# Shaping a minibinder for lipoprotein LpqN

An exposed phenylalanine stands out on the sheet of lipoprotein LpqN from Pseudonocardiaceae, in a site that mixes nonpolar patches with arginines. Here a 73-residue minibinder is altered step by step, each time starting from the best version so far, the working design. All structures and binding outcomes are computed, not measured.

Target sequence: MTELIKGSSPDAIPDVRIDLPPGFAEEPVVGGPDVENSVRLFGRFEVGAERVPATFSLAVVELVPQELVDDGERASDPRVVAEALRMRYRSRRPNADARVVQLAIGPALAATTAGEYRLPPEMRGHPFEEVRPVYRVEVQIPAPDGRHVVLVDVTTEREAGWTTITEETVRIANSIHLSRE

Starting binder: FTEEEVEKIVEKLIKIGKELAKQFFGEEGDVEISLDLDGENKRAAVTFILLNKGELSVIKLPDDVPVNEKFLN

Modelled complex:
């Protein structure tokens, strides 16, 4: 299922073409005033014979050149940017498996992270926080324009499905094409 | 739910999402929400979509959230 995700500003943000998994269910999002154009596609799909549920999010964000200066280099070269993204991701997430992979569009960060989050009591109707697992697959793709990064996040609560979801996420990311004149 | 009640629900959920973003990123983050409201049972299916400096994180709540008068007020 091929989908075109239009850029929200013709002069600044590329259009995104992507092949979504079968049965993908797009869902609307709402946000505060300061989350303008952050998430361009959100939805759910299921993978494998066990139909493991996963959430999918795609955003296109501006690459901040200042974030790369700490490596002693300012670059729009996608290979240099992808490695800088990998190093930054590892710095923030030391337990993650983070690699630079080669996609059809170019080099990209691909990372898997197991983590936890705390739900405050008002979300559960009881006096104690609840700790929940989260298994994430992220792909961060420097755009050829040297100005943007495409972010893909696929998340599940089920560890058992994580390997299958990781494989599907990389396949989906490898289908991404950007167009800007 | 009325438009005013929905706005209150979203506002409170965004505040909670910002706290979750701090958990995930170690600093402030941006929040978007996927929300499915059930007015008859006063419950909501909630997913938080969190963004910070080029990193996404998504948290789908496993159980519906009670969205009653206590939550709204």
């Amino acid at each position: 299922m091929t989908e075109l995700i239009k850029g929200s500003s013709p002069d600044a943000i590329p259009d995104v073409r992507i092949d979504l998994p079968p049965g993908f269910a797009e869902e609307p999002v709402v946000g505060g005033p300061d989350v303008e154009n952050s998430v361009r596609l959100f939805g759910r799909f299921e993978v494998g014979a066990e139909r493991v549920p996963a959430t999918f999010s795609l955003a296109v964000v501006e690459l901040v050149p200042q974030e790369l200066v700490d490596d002693g280099e300012r670059a729009s070269d996608p290979r240099v940017v992808a490695e800088a993204l990998r190093m930054r991701y590892r710095s923030r997430r030391p337990n993650a498996d983070a690699r630079v992979v080669q996609l059809a569009i170019g080099p990209a960060l691909a990372a898997t992270t197991a983590g936890e989050y705390r739900l405050p009591p008002e979300m559960r109707g009881h006096p104690f926080e609840e700790v929940r697992p989260v298994y994430r697959v992220e792909v961060q793709i420097p755009a050829p324009d040297g100005r943007h990064v495409v972010l893909v996040d696929v998340t599940t609560e089920r560890e058992a499905g994580w390997t299958t979801i990781t494989e599907e996420t990389v396949r989906i990311a490898n289908s991404i094409h950007l167009s800007r004149e | 739910f009325t438009e005013e009640e929905v706005e209150k629900i979203v506002e409170k959920l965004i505040k909670i999402g910002k706290e979750l973003a701090k958990q995930f990123f170690g600093e402030e983050g941006d929040v978007e929400i996927s929300l499915d409201l059930d007015g008859e049972n006063k419950r909501a299916a909630v997913t938080f979509i969190l963004l910070n400096k080029g990193e996404l994180s998504v948290i789908k709540l496993p159980d519906d959230v009670p969205v009653n008068e206590k939550f709204l007020n």

## The binder's hairpin

Q: Binder F48 touches target M123, while L56 meets target S57, L151 and D153. How does F48Y+L56A affect recognition?

A: Predicted recognition is essentially the same, so the starting design stays. Y48 still reaches M123, and A56 keeps only L151. The full leucine seems dispensable in this pairing.

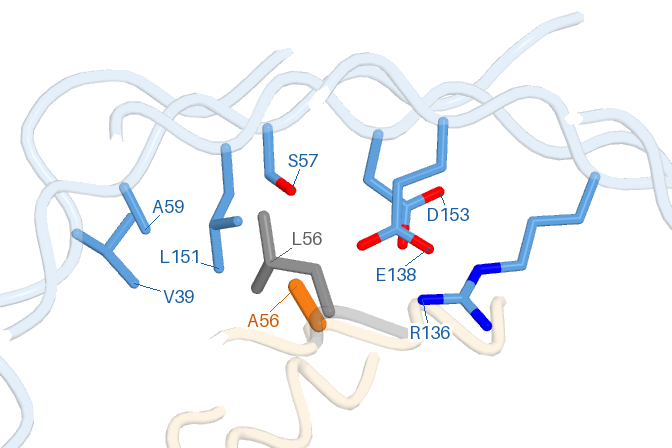
L56A near target S57, L151 and D153, with the old side chain gray, the new one orange and target residues blue. Dashes in these pictures mark polar contacts in a single prediction; a bond that most other predictions lack is treated as absent in the text.

Q: Binder F48 rests on target M123, and K60 lies against the like-charged target R44. What does F48I+K60I do to affinity?

A: It lowers predicted affinity. The variant has no reliable placement on the target, so contacts cannot explain the loss.

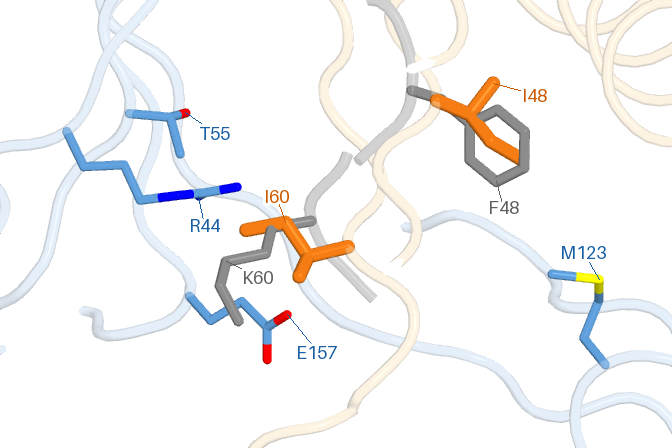
F48I+K60I overlaid on the earlier pose, with target R44 and M123.

Q: Binder L51 touches target V61, and E55 forms salt bridges with target R92, R93 and R136. Does L51P+E55K retain less affinity than the working design?

A: Yes, it is predicted to retain less, and its position is uncertain. Proline may disturb the strand, and lysine may be repelled by the arginines.

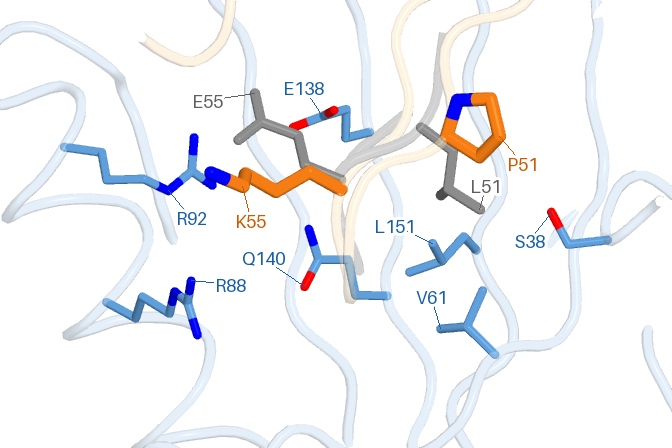
L51P+E55K with target V61, R88 and R92.

## The first strand and the target loop

Q: Binder I33 shares a backbone hydrogen bond with target V30. What happens to binding with I33V?

A: Predicted binding is roughly unchanged, and the replacement is not kept. Valine preserves the bond and nestles against V30, probably because both branched side chains suit a strand.

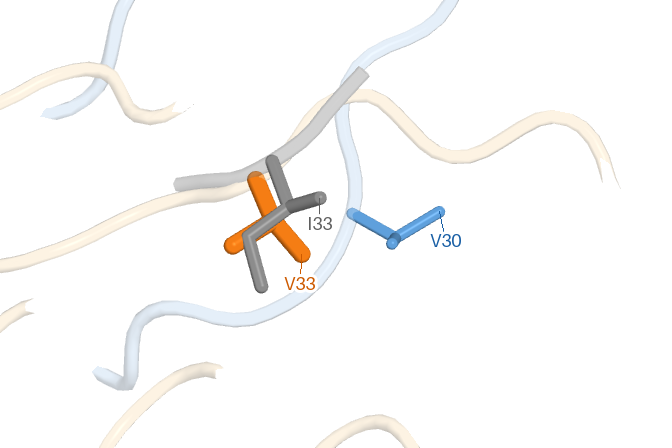
I33V beside target V30.

Q: Binder E32 lies against target V29 and V39. What is the effect of E32F on recognition?

A: Modelled recognition improves greatly, and E32F joins the working design. The ring keeps both valine contacts and adds target G31. This nonpolar patch likely suits an aromatic ring better than a charge that prefers water.

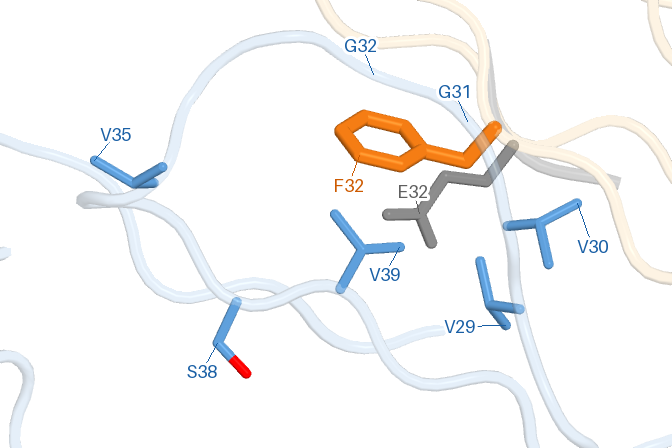
E32F among target V29, G31 and V39.

## The helix and neighbouring strands

Q: Binder F24 touches target V134 and R136, N52 hydrogen-bonds to target R92, and I59 meets target Y117. What does F24E+N52Q+I59F do to affinity?

A: Predicted affinity drops sharply. Q52 and F59 keep their partners, while E24 trades the ring's packing for a salt bridge with target R93. Losing the ring may be the main cost, though this step does not isolate it.

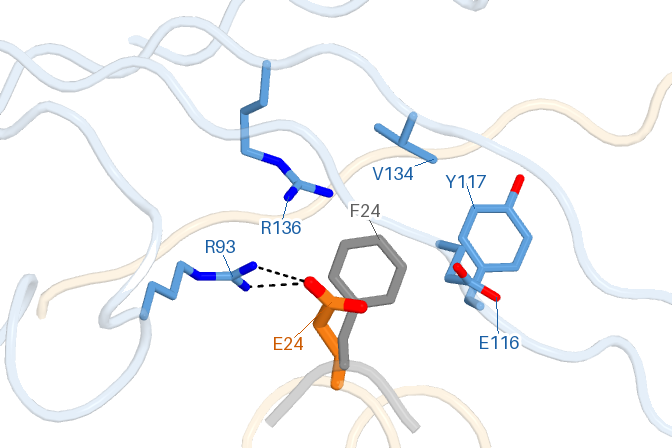
F24E with target R93, V134 and R136.

Q: Binder I14 grazes target G31, F25 grazes target R92 and R93, and I33 pairs with the backbone of target V30. Does I14L+F25R+I33W hold less affinity than the working design?

A: Yes, far less by prediction. L14 has no lasting contact, and W33 extends to target G31 and G32 as binder F32 loses G31. R25 pairs with target E138 but sits near R93 and R136. Charge repulsion or disturbed packing at the loop could be responsible.

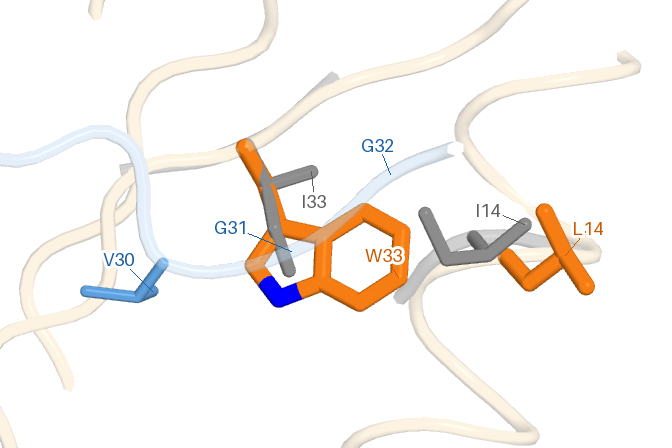
I14L+I33W with target V30, G31 and G32.

## Across the target's sheet

Q: Binder I49 touches target V29, K60 leans on target R44, and D63 has no regular partner. What happens if we go with I49Y+K60G+D63H?

A: Predicted binding improves, and all three replacements are carried forward. The binder shifts, with Y49 lying against target V29 and F42 and hydrogen-bonding to target E27 and the G43 backbone. The G60 backbone bonds to target T55, while H63 bonds to target Y117 and touches L119 and M123. Rings that both pack and hydrogen-bond may help, as may removing a positive charge beside R44, but their shares cannot be separated.

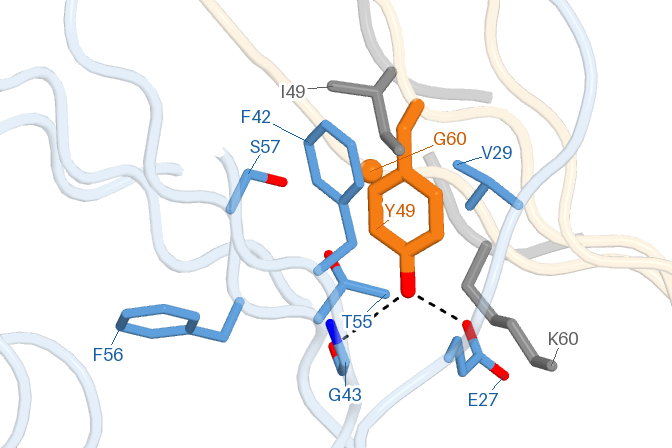
I49Y+K60G with target E27, F42, G43 and T55.

Q: Binder F32 now fits between the target's V29 to P33 loop and its R40 and F42, while P66 touches target R124. How does F32W+P66W change recognition?

A: Predicted recognition suffers. W32 keeps those neighbours and bonds to the target G31 backbone, and W66 adds a backbone bond with target M123. These added contacts do not explain the decline.

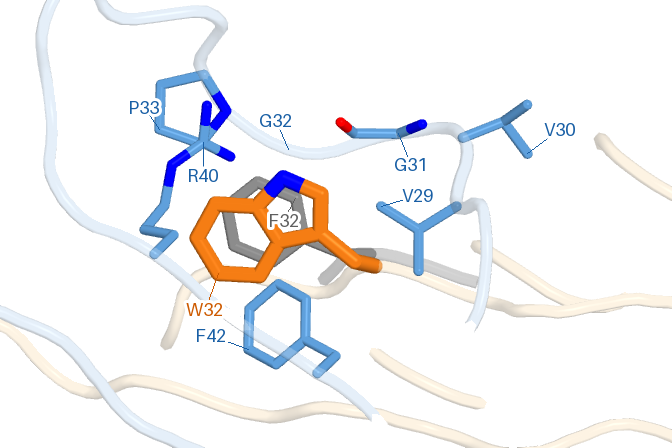
F32W with target V29, G31, R40 and F42.

## Around target Y117 and R136

Q: Binder Q23 lies along target R118 and hydrogen-bonds to its backbone. What does Q23W do to affinity?

A: It lowers computed affinity. Tryptophan spreads over target E116, Y117 and R118 but loses the hydrogen bond, which appears to matter more than broader contact.

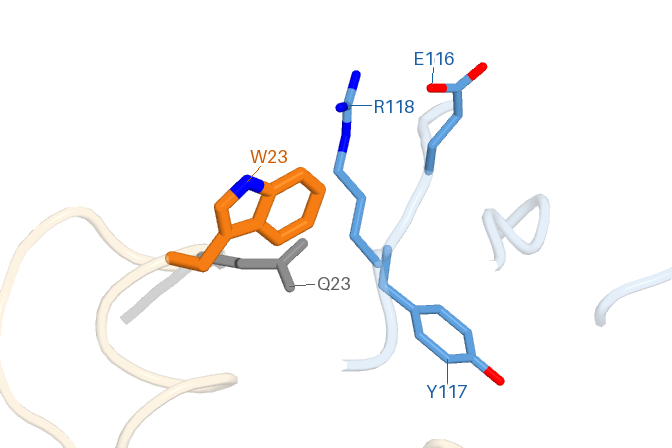
Q23W beside target E116, Y117 and R118.

Q: On the third strand, binder I59 contacts target R136 and T155, and L61 contacts target Y117. Does I59N+L61H retain less affinity than the working design?

A: Yes, it is expected to retain less. Both new side chains only brush the target, suggesting that this stretch needs snug nonpolar packing.

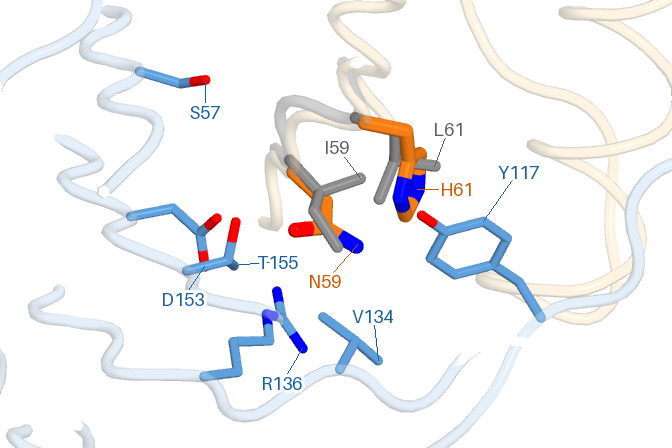
I59N+L61H with target Y117, R136 and T155.

Q: Binder F24 sits against target Y117 and V134, and I59 against target R136 and T155. What happens to binding with F24Y+I59V?

A: Predicted binding gets weaker. Y24 leaves its nonpolar partners and hydrogen-bonds to R136, while the shorter V59 loses T155. Either loss of packing could account for it.

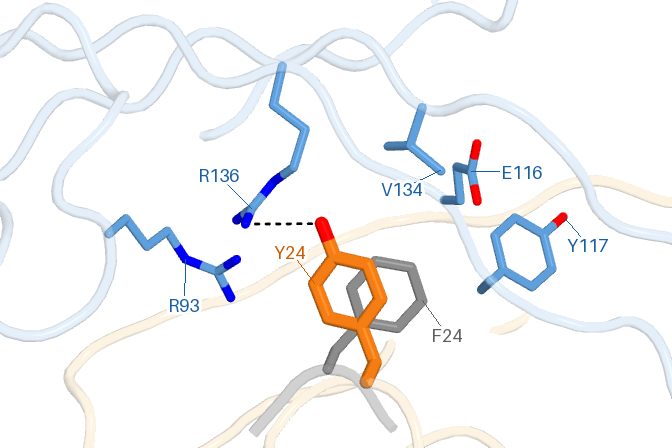
F24Y with target Y117, V134 and R136.

## The hairpin's turn and flanks

Q: In the turn, binder K53 touches target V61, and the G54 backbone bonds to target R88. How does K53V+G54D affect recognition?

A: Predicted recognition improves, and both replacements enter the working design. V53 and D54 keep the same partners, and binder E55 gains a backbone bond to R88. Valine may suit V61 better, and a more negative turn may complement the nearby arginines, although D54 forms no salt bridge.

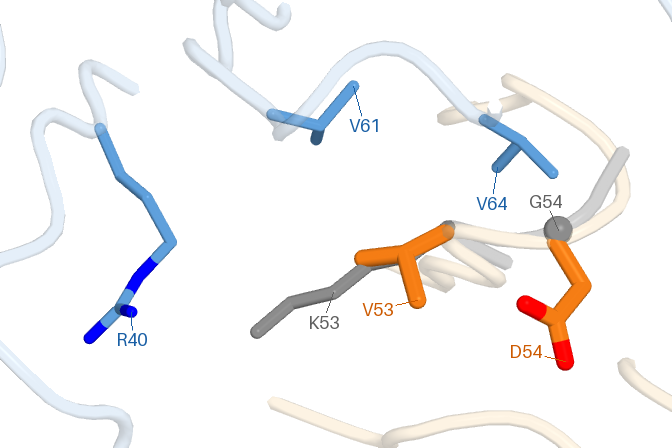
K53V+G54D with target R40, V61 and V64.

Q: Binder K12 touches target E122, V46 skims target M123, and P62 rests on target R44. What does K12P+V46M+P62A do to affinity?

A: Modelled affinity falls. M46 engages M123 and R44, but P12 loses steady contact and A62 hardly reaches the target. Proline may also disrupt the binder's helix.

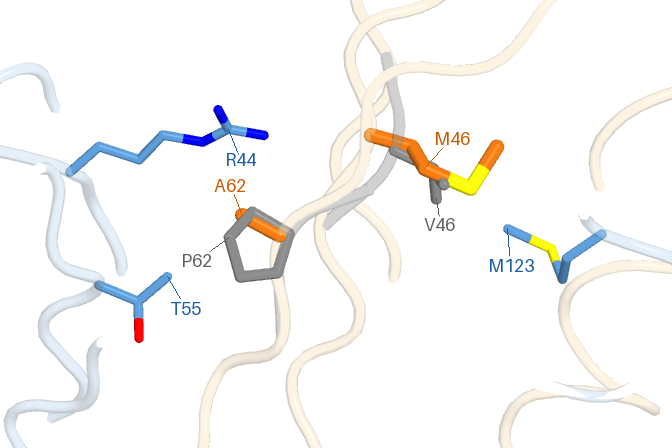
V46M+P62A with target R44, T55 and M123.

Q: Binder D64 only brushes target M123 and R124. Does D64N hold less affinity than the working design?

A: No, predicted affinity is about the same, and D64 stays. Asparagine is equally peripheral, so this charge probably matters little.

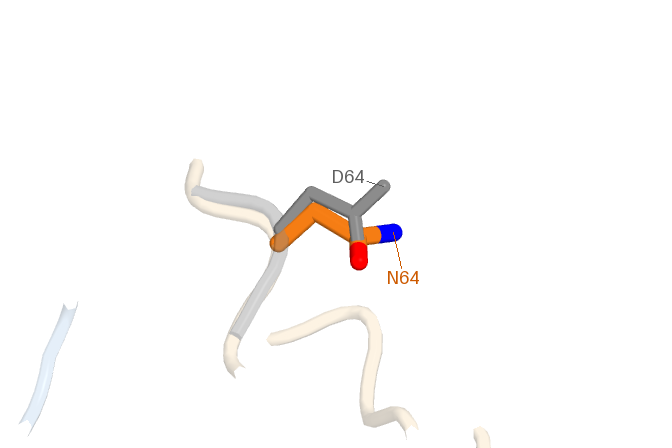
D64N, with no target residue close enough to be drawn.

Q: Binder I33 pairs with the target V30 backbone, Y49 bonds to target E27 and G43, and E55 forms a salt bridge with target R92. What happens with I33V+Y49L+E55V?

A: Computed binding weakens. L49 still touches target V29 and F42, and V55 touches R92, but those polar links are gone and V33 only skims V30. Since I33V alone is neutral in an earlier step, the other two replacements are likelier causes.

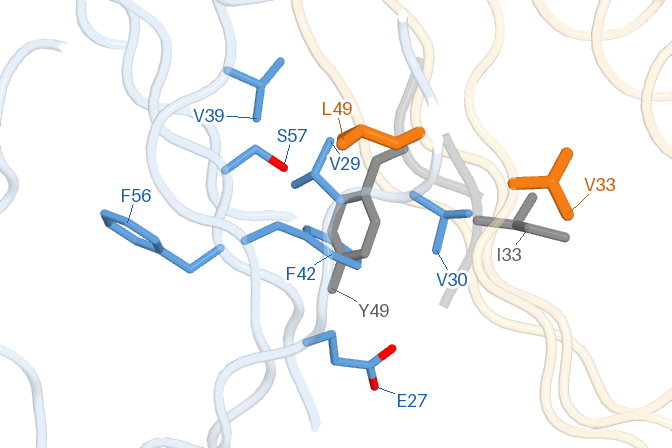
I33V+Y49L with target E27, V29, V30 and F42.

## The edges of the interface

Q: Binder V10 grazes target V30, Q23 bonds to the target R118 backbone, and D30 touches target P33. What is the effect of V10G+Q23V+D30Q on recognition?

A: Recognition is predicted to suffer. Q30 keeps P33, G10 has no stable contact, and V23 merely brushes target Y117. As with Q23W, the missing hydrogen bond may count, and glycine may also loosen the helix.

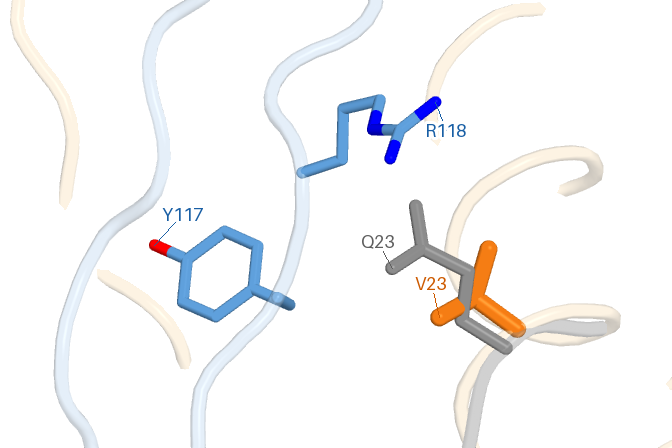
Q23V beside target Y117 and R118.

## The whole interface

The best design carries E32F+I49Y+K53V+G54D+K60G+D63H. It is predicted to bind far better than the starting binder, with a confidently modelled interface.

Final binder: FTEEEVEKIVEKLIKIGKELAKQFFGEEGDVFISLDLDGENKRAAVTFYLLNVDELSVIGLPHDVPVNEKFLN

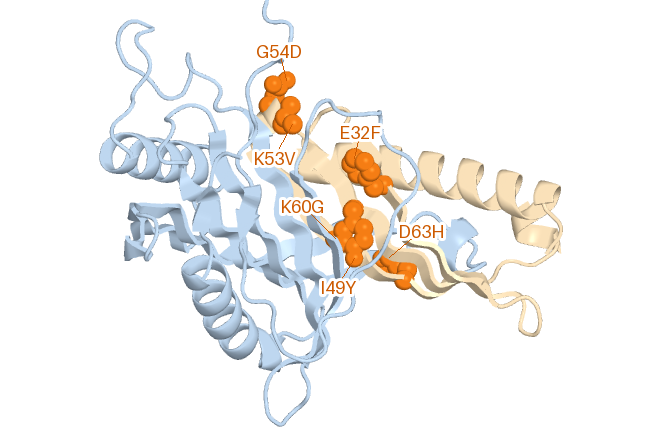
The final complex, with the target pale blue, the binder pale orange and side chains that differ from the start as orange spheres.

The predictions favor phenylalanine at binder position 32, between the target's V29 loop and F42, the one large gain traced to a single replacement. Beside it, binder residues 31 and 33 pair with the loop's backbone. As a group, they also favor a hydrogen-bonding tyrosine at 49 facing target E27, glycine at 60 against the sheet, and histidine at 63 by target Y117 and M123. In the turn, they prefer nonpolar V53 together with acidic D54, next to the E55 salt bridge to target R92.

They further favor keeping binder Q23 for its bond to the target backbone, and nonpolar F24, I59 and L61 around target Y117, V134 and T155. They lean against positive charges facing the target's arginines, polar replacements at those packing positions, and new prolines in the helix or strands, though this evidence comes from combined replacements. Extra bulk is no shortcut: every variant that adds tryptophan is predicted to bind more weakly, even where it gains contacts.